The target is a DNA-binding helix-turn-helix protein.

Target sequence: MQNIVEFIKEEMSNRGMTYDLLAEKAGTTRQNLWTKLNKNTRPNFETVRKILAALDYDLVVEKKKGAADPGEKEIADFFASTDEEQVSYECVQALFSTMGYSLELKTHKNEENVKQGIDNY

Starting binder sequence: MKKYTKEEIERKLRYFMRIMKLMIRIFERVLKSELKTGEINEEEKEEKIKKFMEAMMEAYEDLLEEISQ

Predicted complex (target, then binder):
Amino acid sequence: MQNIVEFIKEEMSNRGMTYDLLAEKAGTTRQNLWTKLNKNTRPNFETVRKILAALDYDLVVEKKKGAADPGEKEIADFFASTDEEQVSYECVQALFSTMGYSLELKTHKNEENVKQGIDNY
Amino acid sequence: MKKYTKEEIERKLRYFMRIMKLMIRIFERVLKSELKTGEINEEEKEEKIKKFMEAMMEAYEDLLEEISQ
């Protein structure tokens, strides 16, 4: 089972991204970010989503083969409601899994993401 | 002393219930569709409901642990 925190750390390493830089992009402090990734075994869904957005990933709900469509409005309402919710990433993942869905990462890519997101050279 | 005021606890519970209502609505839509198409049978329906309820209970227990600290 892939741990989302380990994925985030691997992505930081692959990109040469420091805790300082990621924290700045996620709108938090280096110390707060370090604590969430190293001392919190069940980070909140909102926290994970914000960190992933700083890494240019969007969380999407994808259906497995044969699963019914989830309703785009209902999914959008869910994502709009998470800012103050006290639900861990693991719990959200588990709830969707019971429906035959997975939380997947998609690069927040338009044609400029690779150029603009990395364009600090 | 207390980490959360009574008002903060009520707000956290209200937001939690809102998200659970959304999840229940999604689950109900999915379940009805799968039954209609024959994708699942009655036994599979009962197992999915059980697993969904267990996942909601775990989320609720996490919230209770947080506000009781």

All structures and binding outcomes here are a model's predictions for each variant, not measurements.

## Trial 1: L22N

What happens when L22, in the binder's first helix, becomes asparagine?

Prediction: L22N is expected to strengthen binding. The leucine simply rests against target D77. Asparagine keeps that contact, reaches target F78, and hydrogen-bonds to S81 and the D77 backbone. These bonds probably suit this polar patch, and the design improves even though binder R29 loses its salt bridge to target E74. L22N is carried forward.

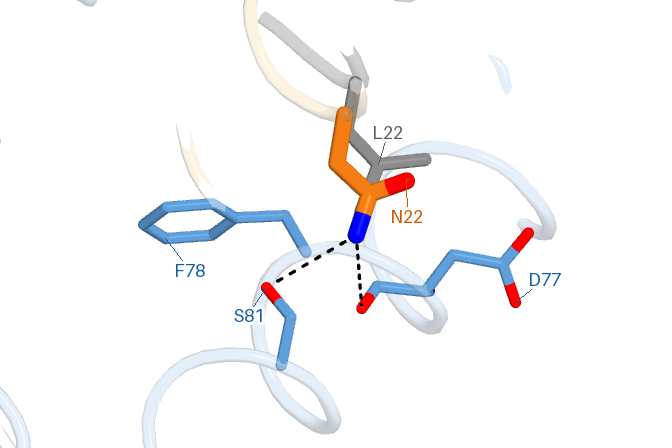
L22N with target D77, F78 and S81, showing the old side chain in gray, the new one in orange and target residues in blue. In every panel, a dashed line is a polar contact in that particular model; the text counts only contacts that most of the models share.

## Trial 2: F52Y

What does adding a hydroxyl to F52, in the binder's second helix, do?

Prediction: F52Y sends computed binding far below the best design so far. Either ring lies against target L95 and M99, so the likely cost is burying a polar group among nonpolar side chains. F52 stays.

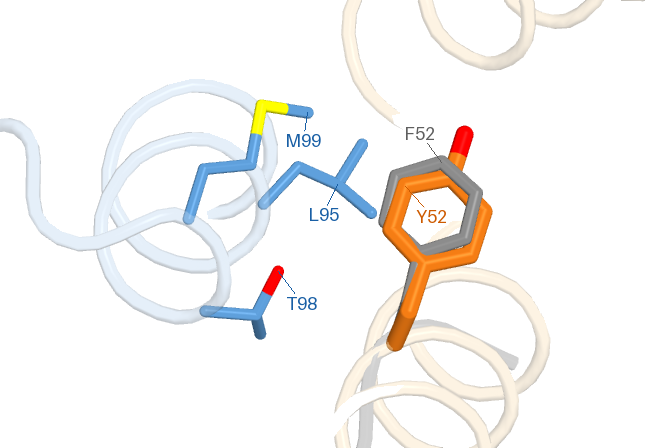
F52Y with target L95, T98 and M99.

## Trial 3: R18H

How does histidine compare with R18 in the binder's first helix?

Prediction: R18H is a predicted loss. Both residues touch target S81, but binder N22 stops packing against target D77. The shorter ring may unsettle that neighboring contact, and R18 is retained.

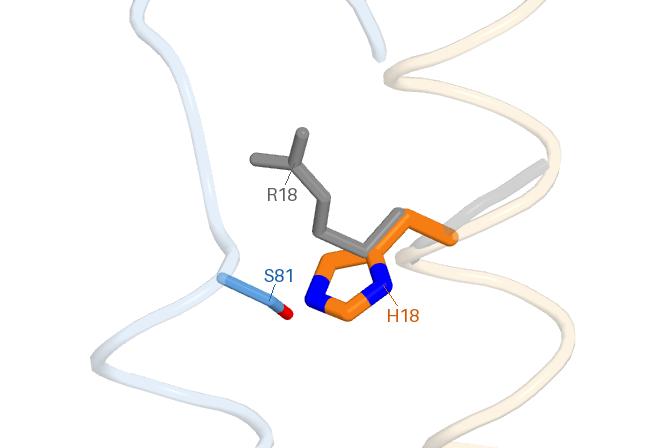
R18H beside target S81.

## Trial 4: E34Y

What if E34, further along the binder's first helix, becomes tyrosine?

Prediction: The calculation disfavors E34Y. Glutamate only grazes target A67, A68 and M99, whereas tyrosine lies against the alanines and hydrogen-bonds to the M99 backbone. However, binder N22 loses its hold on target D77, and binder M20 leaves target L95. These losses may outweigh the new contacts, and E34 stays.

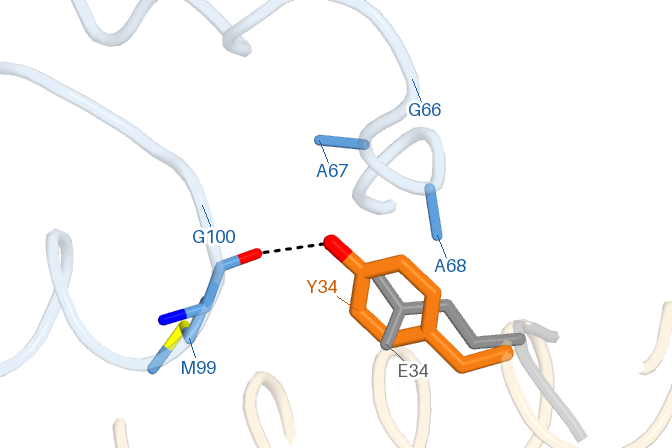
E34Y with target G66, A67, A68, M99 and G100.

## Trial 5: A59S

How does serine fare in place of A59 in the binder's second helix?

Prediction: Computed binding goes down with A59S. Both side chains touch target C91, and no lost contact explains the drop. A hydroxyl may be costly to strip of water here. The alanine is kept.

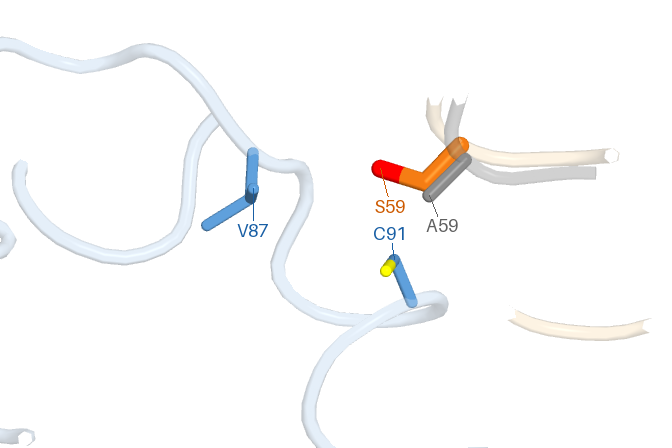
A59S near target V87 and C91.

## Trial 6: R29Y

What follows from replacing R29, in the binder's first helix, with tyrosine?

Prediction: R29Y leaves computed binding about the same. Arginine contacts G71 in a target loop, and tyrosine covers P70 as well. Elsewhere, binder I26 gains target F78, while binder M23 trades target V92 for M99. The rearrangement seems to bring no net benefit, so R29 stays.

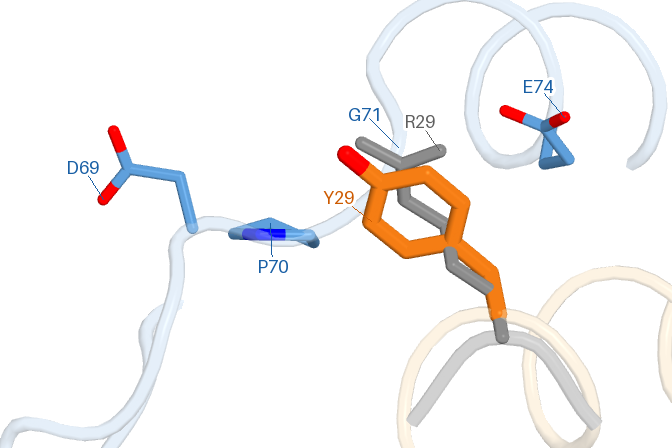
R29Y with target D69, P70, G71 and E74.

## Trial 7: E34N

What does a shorter, neutral side chain do at binder position 34?

Prediction: E34N is expected to hurt. Asparagine replaces glutamate's faint contacts with a hydrogen bond to the target's A68 backbone, but binder N22 loses its contacts with target D77 and F78. As with E34Y, a local addition appears to come at the expense of N22. The change is dropped.

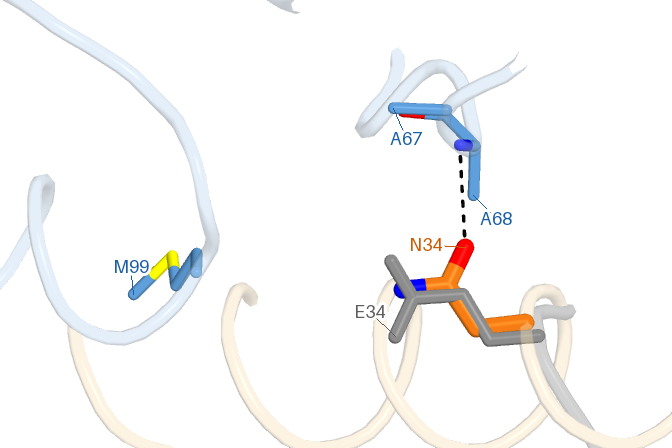
E34N with target A67, A68 and M99.

## Trial 8: K12Y, F16S, I26V and D62Y

What happens when the binder takes K12Y, F16S and I26V in its first helix and D62Y in its second?

Prediction: Together they bring a large predicted loss, and the model cannot place the binder reliably. Beforehand, binder K12 touches target Q86, F16 covers target V87, I26 nestles among target E74, I75, F96 and M99, and D62 forms a salt bridge with target R42. Shrinking hydrophobic side chains and removing a charge pair could both matter, but no single change can be blamed. None is kept.

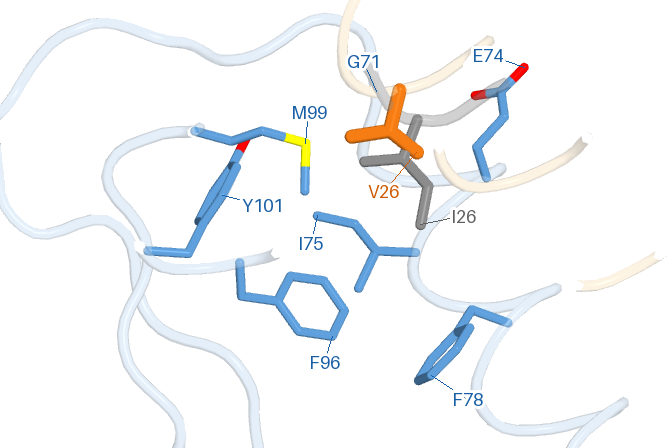
I26V with target G71, E74, I75, F78, F96, M99 and Y101.

## Trial 9: M20H

What is the effect of histidine at M20 in the binder's first helix?

Prediction: M20H is predicted to weaken binding sharply. Methionine lies against target L95, while the histidine variant has no dependable docked position. A rigid, polar ring is plausibly a poor substitute for a flexible, nonpolar chain beside leucine. M20 remains.

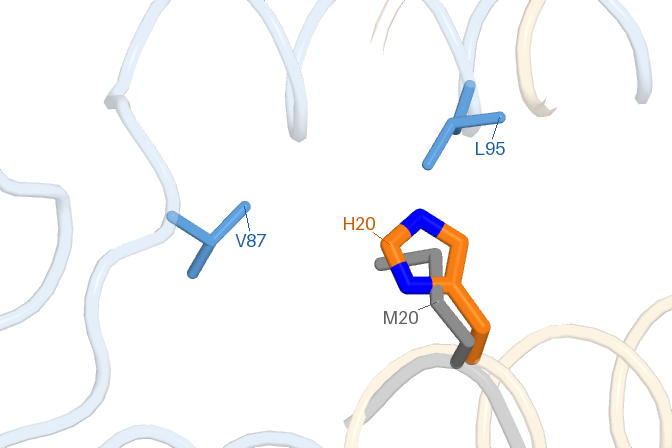
M20H near target V87 and L95.

## Trial 10: V30A

What comes of trimming V30, in the binder's first helix, to alanine?

Prediction: Computed binding goes up with V30A. Valine presses against target M99 and Y101, whereas alanine only brushes A68 and Y101. Binder I26 now reaches target F78, and binder E34 hydrogen-bonds to the target's A68 backbone. Less bulk may let the helix settle more comfortably. V30A joins L22N in the best design so far.

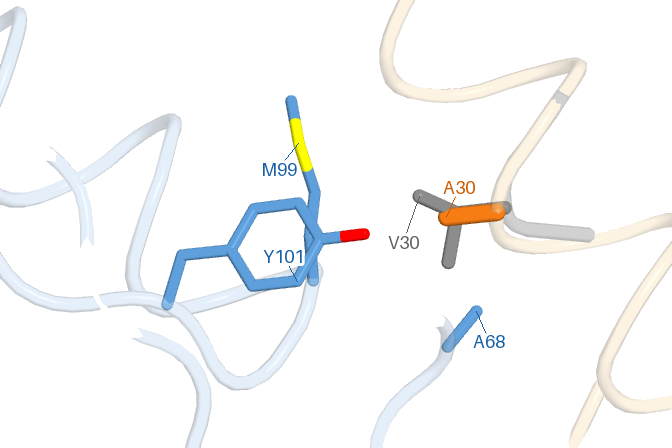
V30A with target A68, M99 and Y101.

## Trial 11: A59M

How does a long, nonpolar side chain fare at binder position 59?

Prediction: A59M is disfavored by the calculation. Methionine extends beyond alanine's contact with target C91 to V87 and L95, but binder M20 loses its own contact with L95. The methionines may compete for space in this design. A59 stays in the best design so far.

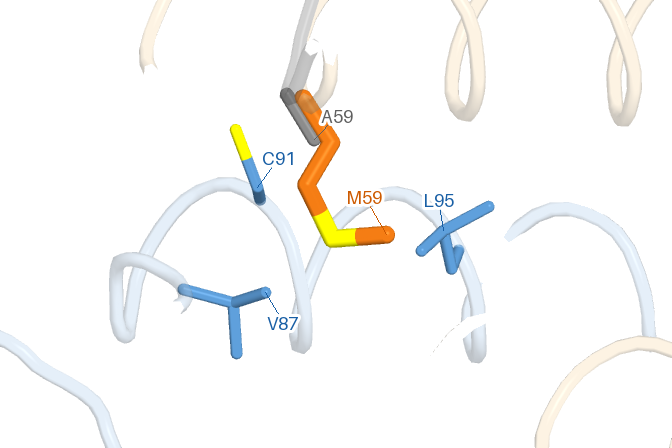
A59M with target V87, C91 and L95.

## Trial 12: Y15K

What if Y15, in the binder's first helix, becomes a positively charged lysine?

Prediction: Y15K makes little difference to predicted binding. Tyrosine leans on target E84, and lysine adds a salt bridge to it and a contact with Q86. Charge pairs often barely repay the cost of displacing water, which may be the case here. Y15 is retained.

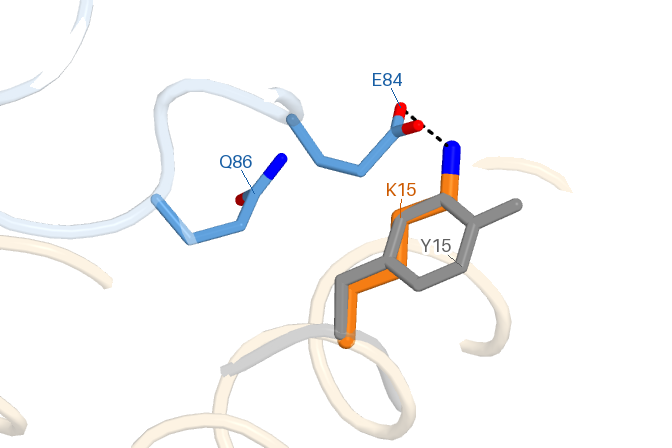
Y15K beside target E84 and Q86.

## Trial 13: A59K

What does lysine do at binder position 59?

Prediction: A59K produces a large predicted loss. Lysine still touches target C91, but it brings a positive charge close to target R42, and binder A55 loses contact with target A94. Repulsion probably explains why it fares worse than serine or methionine. The change is discarded.

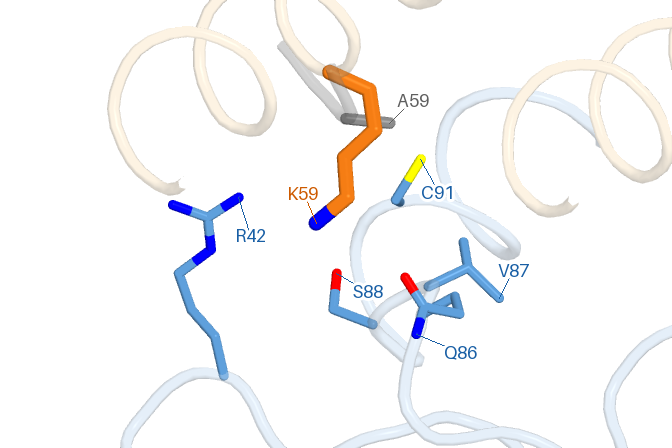
A59K with target R42, Q86, V87, S88 and C91.

## Trial 14: E39S

How does the design respond when E39, in a binder loop, becomes serine?

Prediction: Computed binding holds about level with E39S. Glutamate skims target G66, and serine has no consistent partner. Binder E34 also loses its hydrogen bond to the target's A68 backbone, suggesting that neither interaction contributes much. E39 stays.

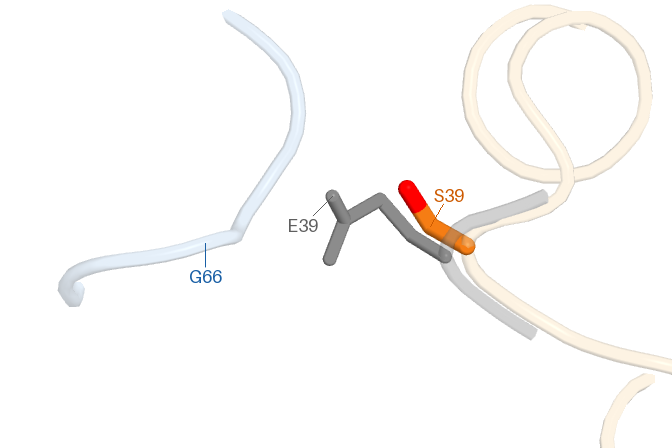
E39S near target G66.

## Trial 15: Y15R

How does arginine compare with tyrosine at binder position 15?

Prediction: Y15R is roughly neutral in the calculation. Arginine exchanges tyrosine's contact with target E84 for D83 and Q86, forming a salt bridge with D83. As with lysine, pairing with this acidic patch seems worth no more than the tyrosine's packing. The change is not adopted.

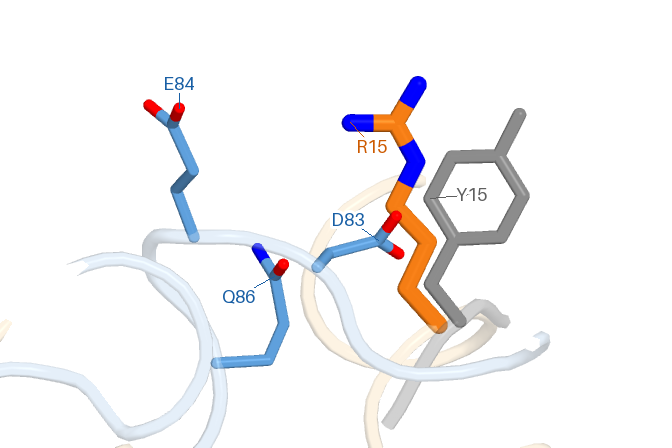
Y15R with target D83, E84 and Q86.

## Trial 16: M23W

What happens when tryptophan replaces M23 in the binder's first helix?

Prediction: Computed binding falls steeply with M23W. Methionine fits among target F78, V92, L95 and F96, but with tryptophan the binder's placement becomes uncertain. This hydrophobic pocket probably lacks room for a broad, rigid ring system. M23 is kept.

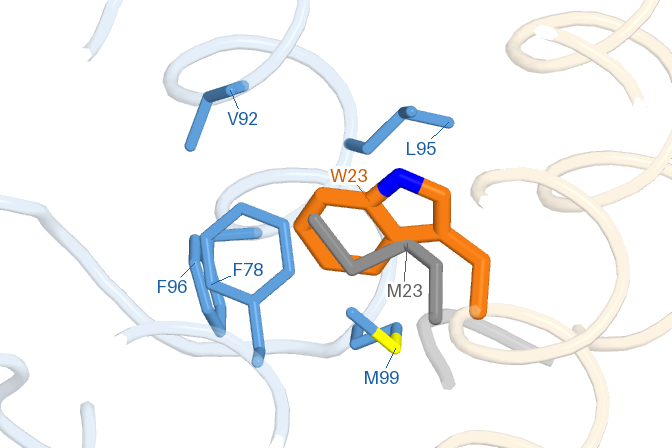
M23W with target F78, V92, L95, F96 and M99.

## Trial 17: A55W, E58D, A59M and L63F

What is the combined effect of A55W, E58D, A59M and L63F in the binder's second helix?

Prediction: The set is a predicted gain. Binder W55 keeps alanine's contacts with target A94 and L95 and adds C91, while binder M59 spreads from target C91 to V87 and L95. Binder F63 rests against target E85, where leucine only grazed Q86. Binder D58 just brushes target C91, whereas glutamate had no stable partner.

In the first helix, binder K12 shifts from target Q86 to a salt bridge with E85, although binder M20 and M23 lose target L95 and V92, respectively. Broader packing may explain the result. Since A59M alone is disfavored, its companions apparently offset or alter its effect, but none can be credited individually. All four changes are carried forward.

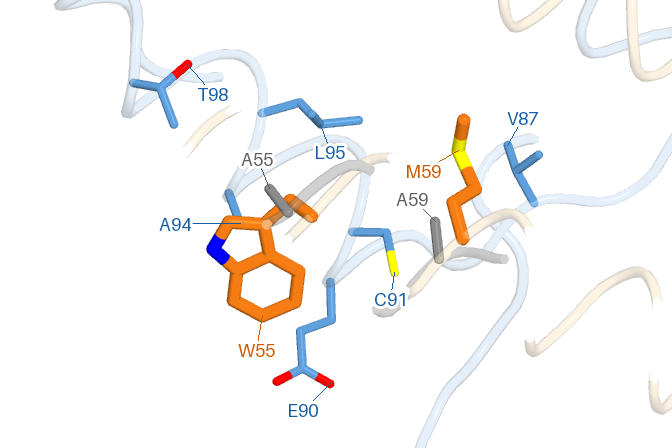
A55W and A59M with target V87, E90, C91, A94, L95 and T98.

## Trial 18: F52Y

With the second helix remodelled, what does tyrosine do at binder position 52?

Prediction: F52Y is again expected to weaken binding greatly. Both rings still contact target L95 and M99. Getting the same result in different surroundings supports the idea that this spot accommodates a hydroxyl poorly. F52 stays.

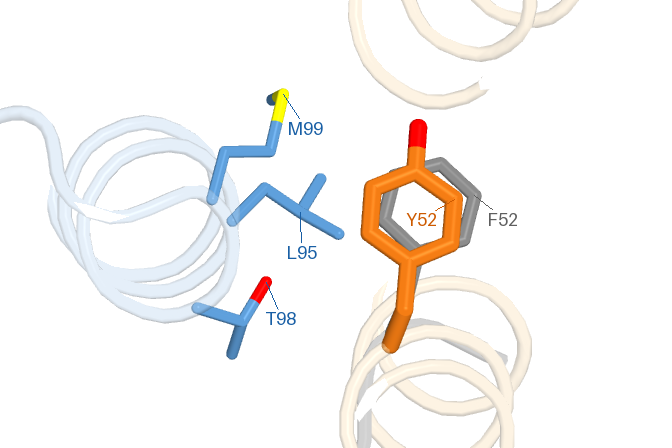
F52Y beside target L95, T98 and M99.

## The resulting design

The best design overall comes from trial 17. It carries L22N, V30A, A55W, E58D, A59M and L63F, and its predicted binding is far stronger than that of the starting binder.

Final binder sequence: MKKYTKEEIERKLRYFMRIMKNMIRIFERALKSELKTGEINEEEKEEKIKKFMEWMMDMYEDFLEEISQ

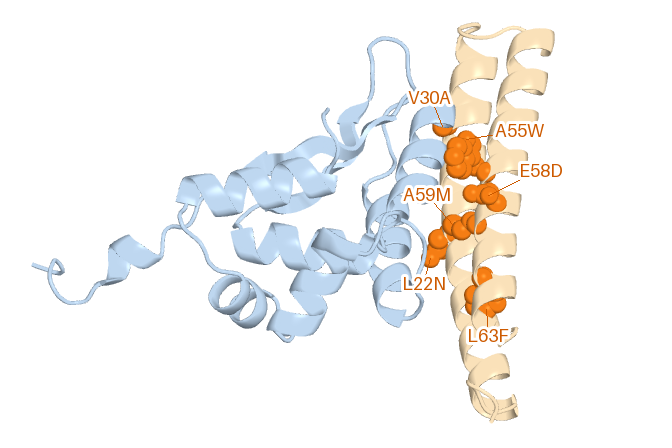
The whole final complex, with the target in pale blue, the binder in pale orange and side chains that differ from the start as orange spheres.

## What this target wants from a binder

The predictions favor well-fitted nonpolar side chains over the target's F78, V87, L95, F96 and M99. Binder F16, I19, M23, I26 and F27 supply these from the first helix, and F52 and M56 from the second. W55 and M59 extend the packing around target C91, but are favored only as part of a set with D58 and F63.

Around this core, the calculation prefers asparagine at binder position 22, hydrogen-bonding to target D77 and S81, and a small alanine at position 30. Binder K12 and D62 pair with target E85 and R42, though their separate value is untested. Binder positions 15, 29 and 39 tolerate the replacements tried without a predicted gain.

The predictions argue most strongly against a hydroxyl on binder F52, histidine at 20, tryptophan at 23 and a positive charge at 59, near target R42. They also disfavor serine or a lone change to methionine at 59, and changes at 18 or 34 that loosen binder N22 from target D77.